# A minibinder for a nuclear transport factor 2 family protein, edit by edit

The target was a nuclear transport factor 2 family protein from Rhodobacterales.

Target sequence: MSRAGLLLAFTLLPQLAHAWSEPARGSAERRAMMDALRPHAEWLLDAPVEFVVGELRVQGNSGMAMVSPQRPGGGAINLARTPMVLRDGADPDHMDGTDMQALLTRQGKTWVVVHWAIGATDVWWADPQYCGKWGGVIPEVC

Starting binder: MRRYKYVPVTLEELKELLEKLGIEFTEDDLEEVRKEGNVSPANDDGLMVTIFFESEKEFVVAIPEA

Predicted starting complex, target first:
Amino acid sequence: MSRAGLLLAFTLLPQLAHAWSEPARGSAERRAMMDALRPHAEWLLDAPVEFVVGELRVQGNSGMAMVSPQRPGGGAINLARTPMVLRDGADPDHMDGTDMQALLTRQGKTWVVVHWAIGATDVWWADPQYCGKWGGVIPEVC
Amino acid sequence: MRRYKYVPVTLEELKELLEKLGIEFTEDDLEEVRKEGNVSPANDDGLMVTIFFESEKEFVVAIPEA
């Protein structure tokens, strides 16, 4: 088997193998992770919020999420009218929309957001400080 | 989709609320919420709340609705 064949045999290992898994759509774990994100998104972007999931990763008690918040039905969030801008003074011209990334930890049956950002213009999770706890869910930068 | 109630509290009210919920709230948690803007403590039964810093004397607690 060539490297291309190894991708087929090992579910496409383009860079490296990973120990993380993706919680299935509709699963209790996926819902718990979205529930953990939601207060942070609503605090900054106002309610209601639903998420389009770009990445969702779990390894043991460590989690990582990359999501795009939107209004129910797929409506765009008007960033200029959000608490993040109006209450907190964020400058929408220095933000990368409303995309959200988070590092999470599991505590029993509950997921907790530990580090997160909305509208970040950098790969803030690439800092080595996160690799001890979250290296399994962000192996690309650790 | 889980709904949340956002309850404004003073520091004293926050401490009373967390005590009633059985959630430990330490000086380190207080320092964290003031410095980082939020903290999400939980109790041993998996009840978690998210606390947001608004000002020196005011916080908001996101509490899951039934």

Every interface described here was generated by a model, and every effect on binding was predicted from those structures rather than measured.

## The binder's first strand and N-terminus

The first mutant, Y6L, replaced a tyrosine in the binder's first strand. The starting design could not be placed reliably on the target, so Tyr6 had no assignable partners. Computed binding went down. The leucine version had no dependable placement either, leaving no contacts to explain the drop.

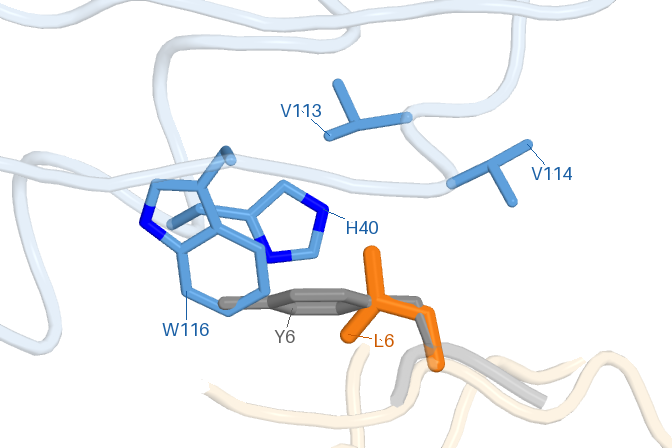
Y6L near target His40, Val113, Val114 and Trp116, with the old binder overlaid on the new pose (old side chain gray, new one orange, target residues blue). The close-ups each come from a single predicted structure, whose polar contacts are dashed; the text counts only contacts that most of the models share.

M1F put phenylalanine at the binder's N-terminus, where the partners of Met1 were likewise unknown. This lowered computed binding, and the binder's position remained too uncertain to suggest why.

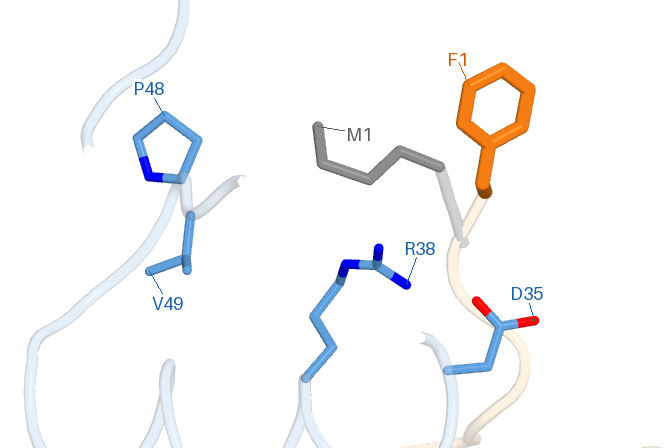
M1F beside target Asp35, Arg38, Pro48 and Val49.

Y4K+G46H changed binder Tyr4 in the first strand and Gly46 in the third, neither of which had defined contacts. Computed binding fell. No clear arrangement emerged, and this mutant could not separate the two edits.

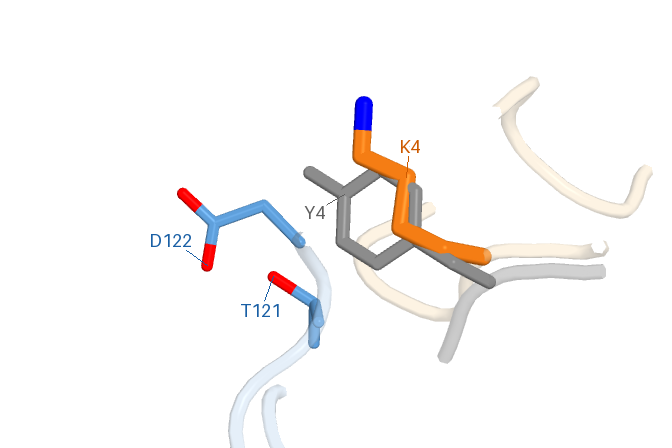
The Y4K edit of Y4K+G46H near target Thr121 and Asp122, with the old binder overlaid on the new pose.

Y4K alone traded the same aromatic ring for a flexible, positively charged side chain. Again computed binding went down, so the lysine was unfavorable even without G46H, though no reliable structure showed why. The starting design remained the parent sequence, the best so far and the base for the next edit.

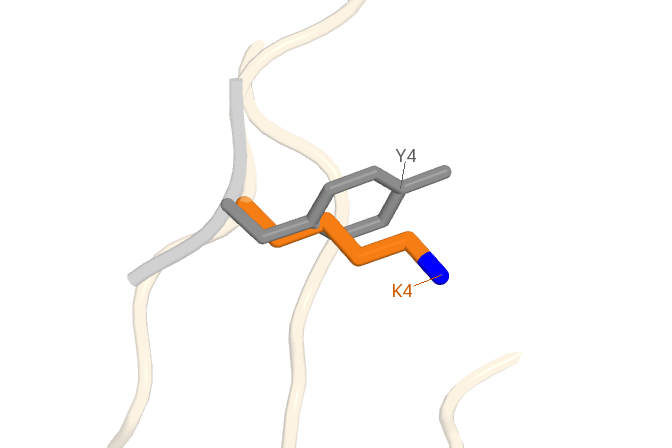
Y4K with the old binder overlaid on the new pose and no target residue close enough to draw.

## The binder's third and fourth strands

F53K put lysine in place of a third-strand phenylalanine whose contacts were undefined. Computed binding went up, and this mutant became the parent sequence. The binder now had a credible position, with Lys53 just grazing target Trp43. So faint a contact hardly explained the gain; removing a hydrophobic side chain may have disfavored competing ways of docking.

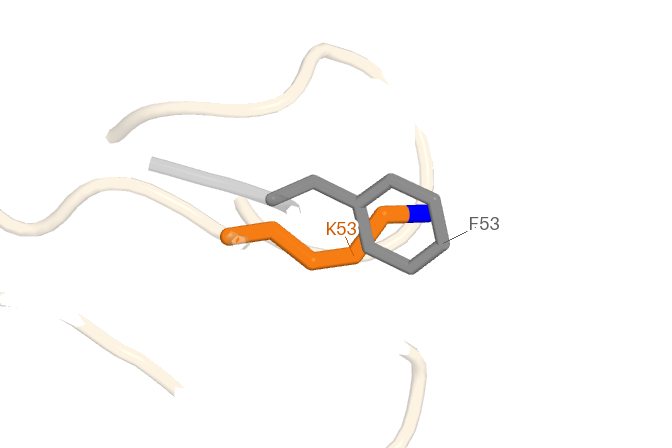
F53K, with no target residue close enough to draw.

In the same strand, T50M replaced a threonine that lay lightly against Pro39 and His40, in a helical stretch of the target. Computed binding dropped sharply, and the binder lost its defined position. Threonine is short and suits strands, and the longer methionine may not have fitted so near the helix.

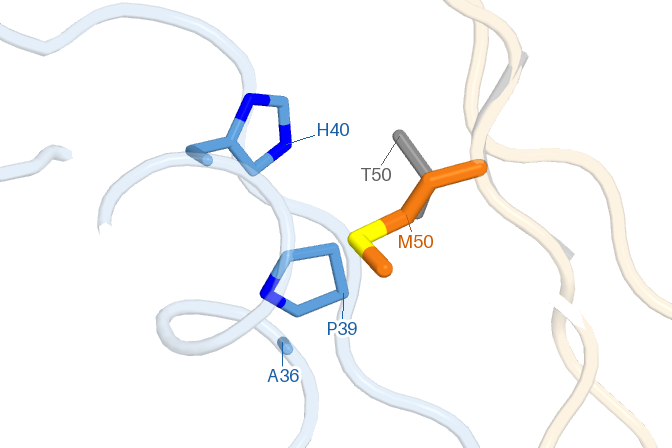
T50M overlaid on the earlier pose, beside target Ala36, Pro39 and His40.

Binder Met48 rested against target Ala36, Thr110 and Val112. With M48Y, computed binding went down. The tyrosine kept only Thr110, suggesting that a flexible chain could reach between the target's helix and strand where a rigid ring could not.

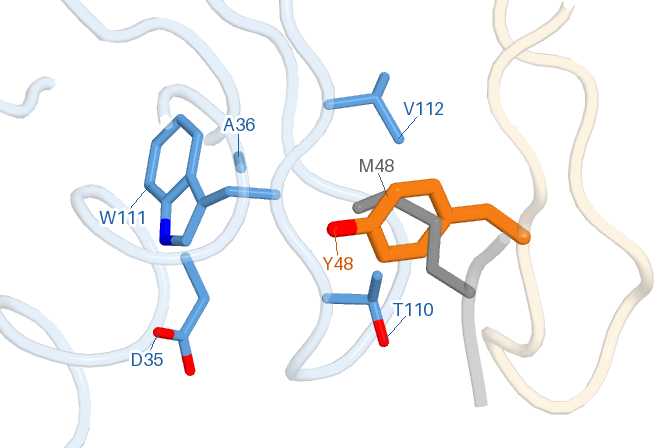
M48Y among target Asp35, Ala36, Thr110, Trp111 and Val112.

A62L enlarged a fourth-strand alanine that made glancing contact with target Pro39. The result was a steep fall in computed binding, with no trustworthy placement. As with binder Thr50, a light contact probably did not mean there was room to spare.

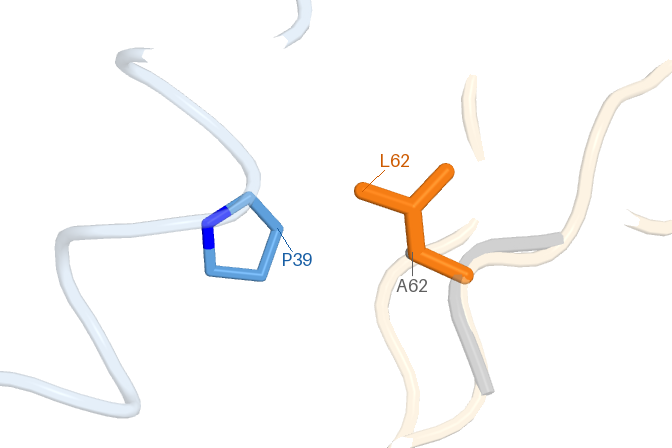
A62L overlaid on the earlier pose, next to target Pro39.

## The first strand and the target helix

Y4F+A66D removed the hydroxyl from binder Tyr4 and made the C-terminal residue acidic. Tyr4 had hydrogen-bonded to the backbone of target Asp35 and leaned on Arg38 and Pro39, while binder Ala66 had no consistent partner. Computed binding rose substantially, and both edits entered the parent sequence.

Phe4 lay against all three target residues without the hydrogen bond, Asp66 found no lasting contact, and binder Met48 lost target Val112. A purely nonpolar ring may have suited this spot better, but neither edit was tested alone, so the credit belonged to the pair.

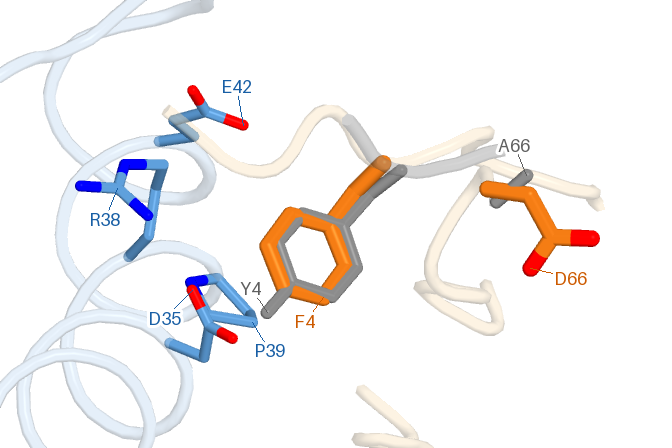
Y4F+A66D, shown with target Asp35, Arg38, Pro39 and Glu42.

Y6T shortened binder Tyr6, which in this parent sequence formed a hydrogen bond with target Glu42. Computed binding went far down, and the complex could no longer be modelled with confidence. Threonine also carries a hydroxyl, but presumably held it too close to the backbone to reach the glutamate.

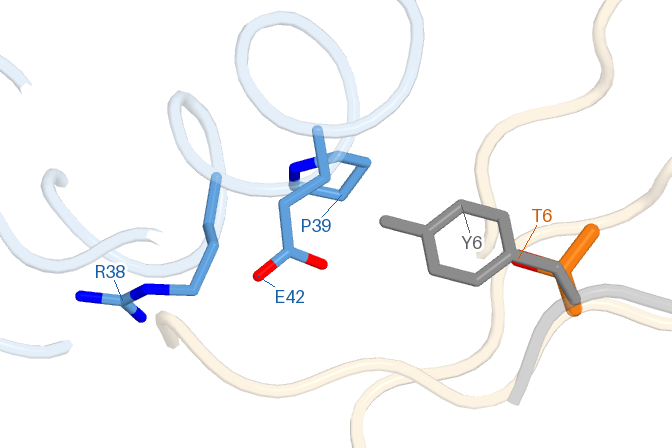
Y6T overlaid on the earlier pose, with target Arg38, Pro39 and Glu42.

## Around target Pro39, His40 and Trp43

D45E+F52D altered a binder loop and the third strand. Asp45 had skimmed target Lys109, while Phe52 had nestled against target Pro39, His40 and Trp43. Computed binding fell heavily.

The binder shifted, leaving Glu45 brushing target Thr110 and Asp52 touching only Trp43. Binder Tyr6 picked up target Pro39 and Trp43, but binder Arg2 lost its salt bridge to Asp35, and Thr50 lost Pro39. A charge on this largely nonpolar patch was a likely cause, although the loop edit could have contributed.

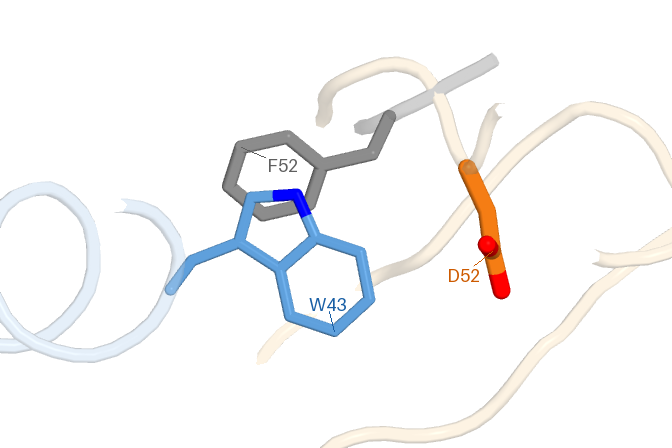
The F52D edit beside target Trp43, with the old binder overlaid on the new pose.

D44Q+F52I swapped the same ring for a branched hydrophobic side chain and neutralized binder Asp44, a loop residue in marginal contact with target Lys109. This too sent computed binding far down.

Gln44 had no stable partner, and Ile52 reached target His40 and Trp43 but missed Pro39. Binder Tyr6 gained contacts along the helix, while the Arg2 salt bridge broke, Phe4 left target Asp35 and Met48 left target Ala36. Isoleucine may have lacked the breadth of a ring, though its effect was not isolated.

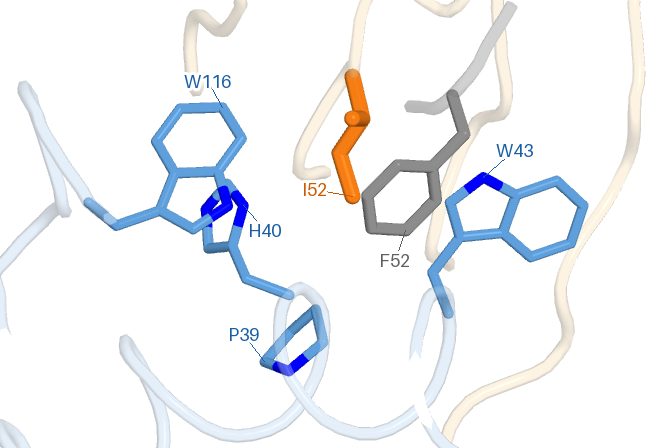
The F52I edit with target Pro39, His40, Trp43 and Trp116.

F52Y added only a hydroxyl to the ring that covered target Pro39, His40 and Trp43. Computed binding dropped by a wide margin.

Tyr52 kept all three partners and added hydrogen bonds to the backbone of Pro39 and His40 and to the His40 side chain. Elsewhere, binder Met48 regained target Val112, but Phe4 lost target Asp35 and Ala62 lost target Pro39. The new bonds perhaps failed to repay the cost of stripping water from the hydroxyl and disturbing the fit.

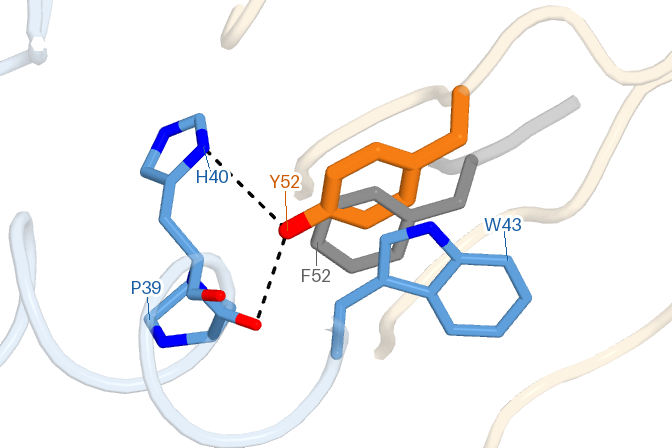
F52Y against target Pro39, His40 and Trp43.

F52Q offered the same three target residues a polar amide in place of the ring. Computed binding went down steeply, and no reliable placement remained. All four replacements were consistent with a patch that preferred a broad, flat, fully nonpolar partner.

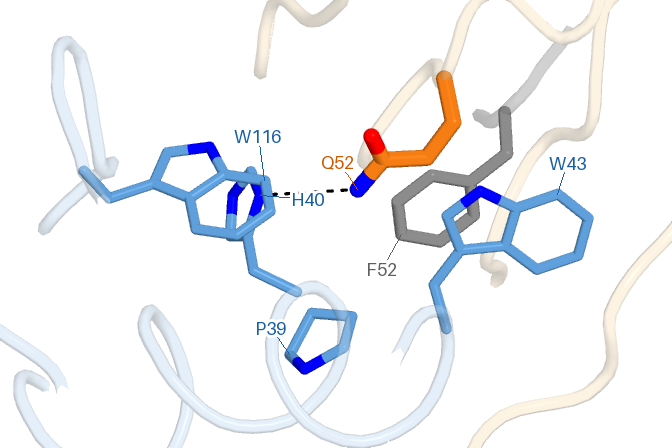
F52Q with target Pro39, His40, Trp43 and Trp116.

## From target Asp35 across to the target's strands

Arg2, in the binder's N-terminal loop, lay against target Asp35 and formed a salt bridge with it. R2M kept a long side chain but removed the charge. A large drop in computed binding followed. Met2 still touched Asp35, so the missing charge pair was the likely reason, although binder Phe4 also lost Asp35 and Ala62 lost target Pro39.

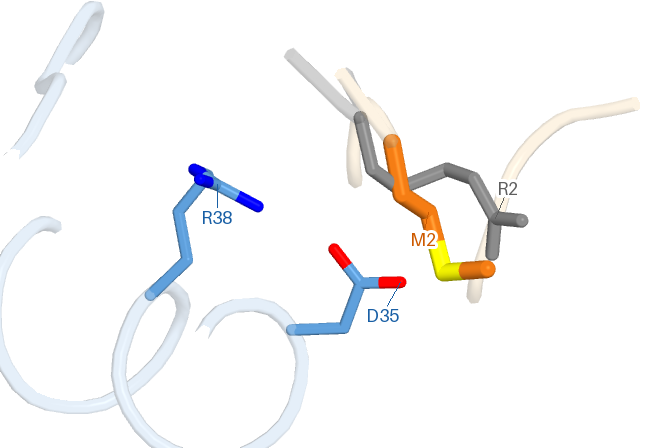
R2M beside target Asp35 and Arg38.

P41L replaced a proline in the binder's second strand that had no persistent contact with the target. Computed binding went up, and the edit joined the parent sequence.

Leu41 only brushed target Gln107 and Val112, but hydrogen bonds appeared nearby, from binder Asn38 to target Trp116 and from binder Ser40 to target His40. Proline restricts the backbone and lacks an amide hydrogen, so removing it may have let the strand present these neighbors better.

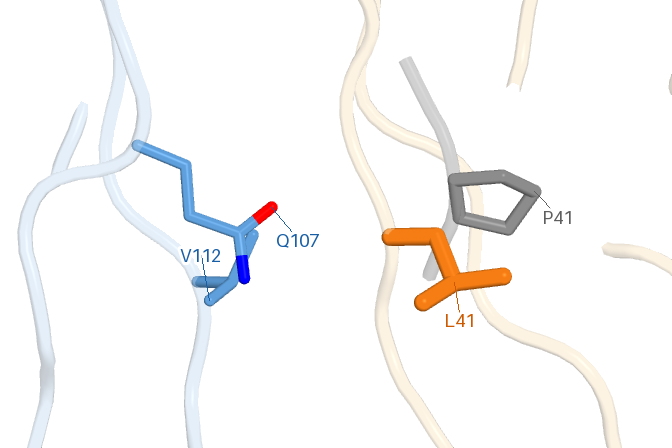
P41L near target Gln107 and Val112.

F4A+F52Q removed two binder rings: Phe4, which now contacted target Arg38 and Pro39, and Phe52, which still covered Pro39, His40 and Trp43. Computed binding plunged, and the binder's position became uncertain. F52Q alone had done similar damage in the previous parent sequence, so the share due to F4A was unclear.

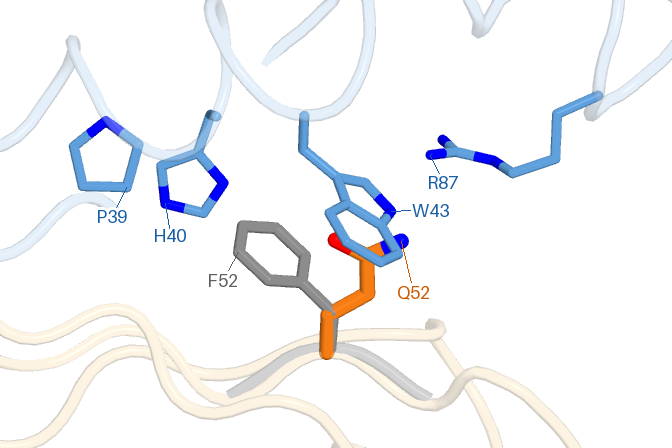
The F52Q edit of F4A+F52Q overlaid on the earlier pose, with target Pro39, His40, Trp43 and Arg87.

G46I added a branched side chain to the binder's third strand, where Gly46 had lightly touched target Lys109 and Thr110. Computed binding declined. Ile46 pressed against Lys109 and binder Ala42 gained contact with target Gln107, so the contacts offered little explanation. The backbone may have needed glycine's flexibility.

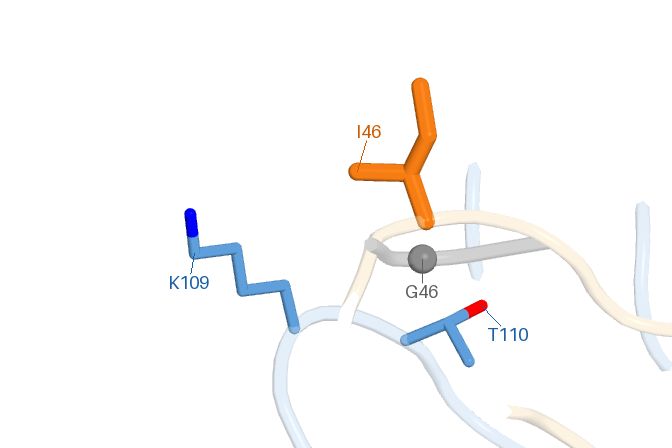
G46I next to target Lys109 and Thr110.

## The whole interface

The best design carried Y4F+P41L+F53K+A66D. Its computed binding was far above that of the start, and its interface was predicted with confidence.

Final binder: MRRFKYVPVTLEELKELLEKLGIEFTEDDLEEVRKEGNVSLANDDGLMVTIFKESEKEFVVAIPED

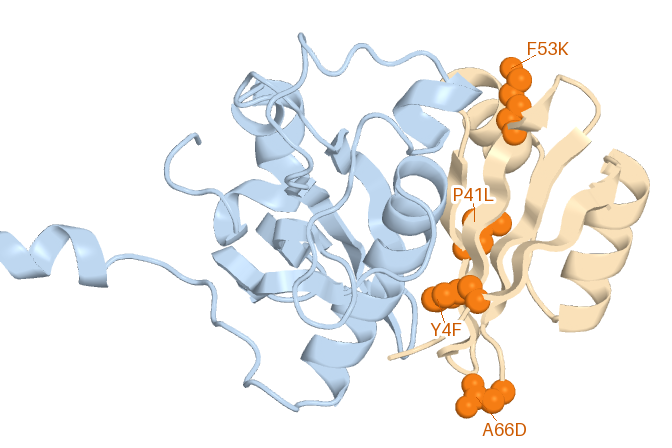
The final complex, with the target pale blue, the binder pale orange and the side chains that differ from the start as orange spheres.

The predictions favored nonpolar rings against the target's helical stretch, with binder Phe4 on Arg38 and Pro39, and Phe52 on Pro39, His40 and Trp43. The evidence was strongest at position 52, where even tyrosine was costly. Compact binder residues, Thr50 and Ala62, suited the space beside target Pro39, and flexible Met48 suited target Ala36. Binder Tyr6, Glu54 and Val60 also gathered around target Trp43.

Around that center, the predictions favored well-placed polar groups: a tyrosine at binder position 6 reaching target Glu42, and an arginine at position 2 beside target Asp35, although the final model showed that contact without the salt bridge. With leucine at position 41, the binder's second strand made hydrogen bonds from Asn38, Ser40 and the Ala42 backbone to target Trp116, His40 and Gln107, respectively.

In the binder, the predictions argued against extra bulk at positions 46, 48, 50 and 62, proline at 41, phenylalanine at 53, lysine at 4, smaller side chains at 6, losing the charge at 2, and polar groups at 52, even one that added hydrogen bonds.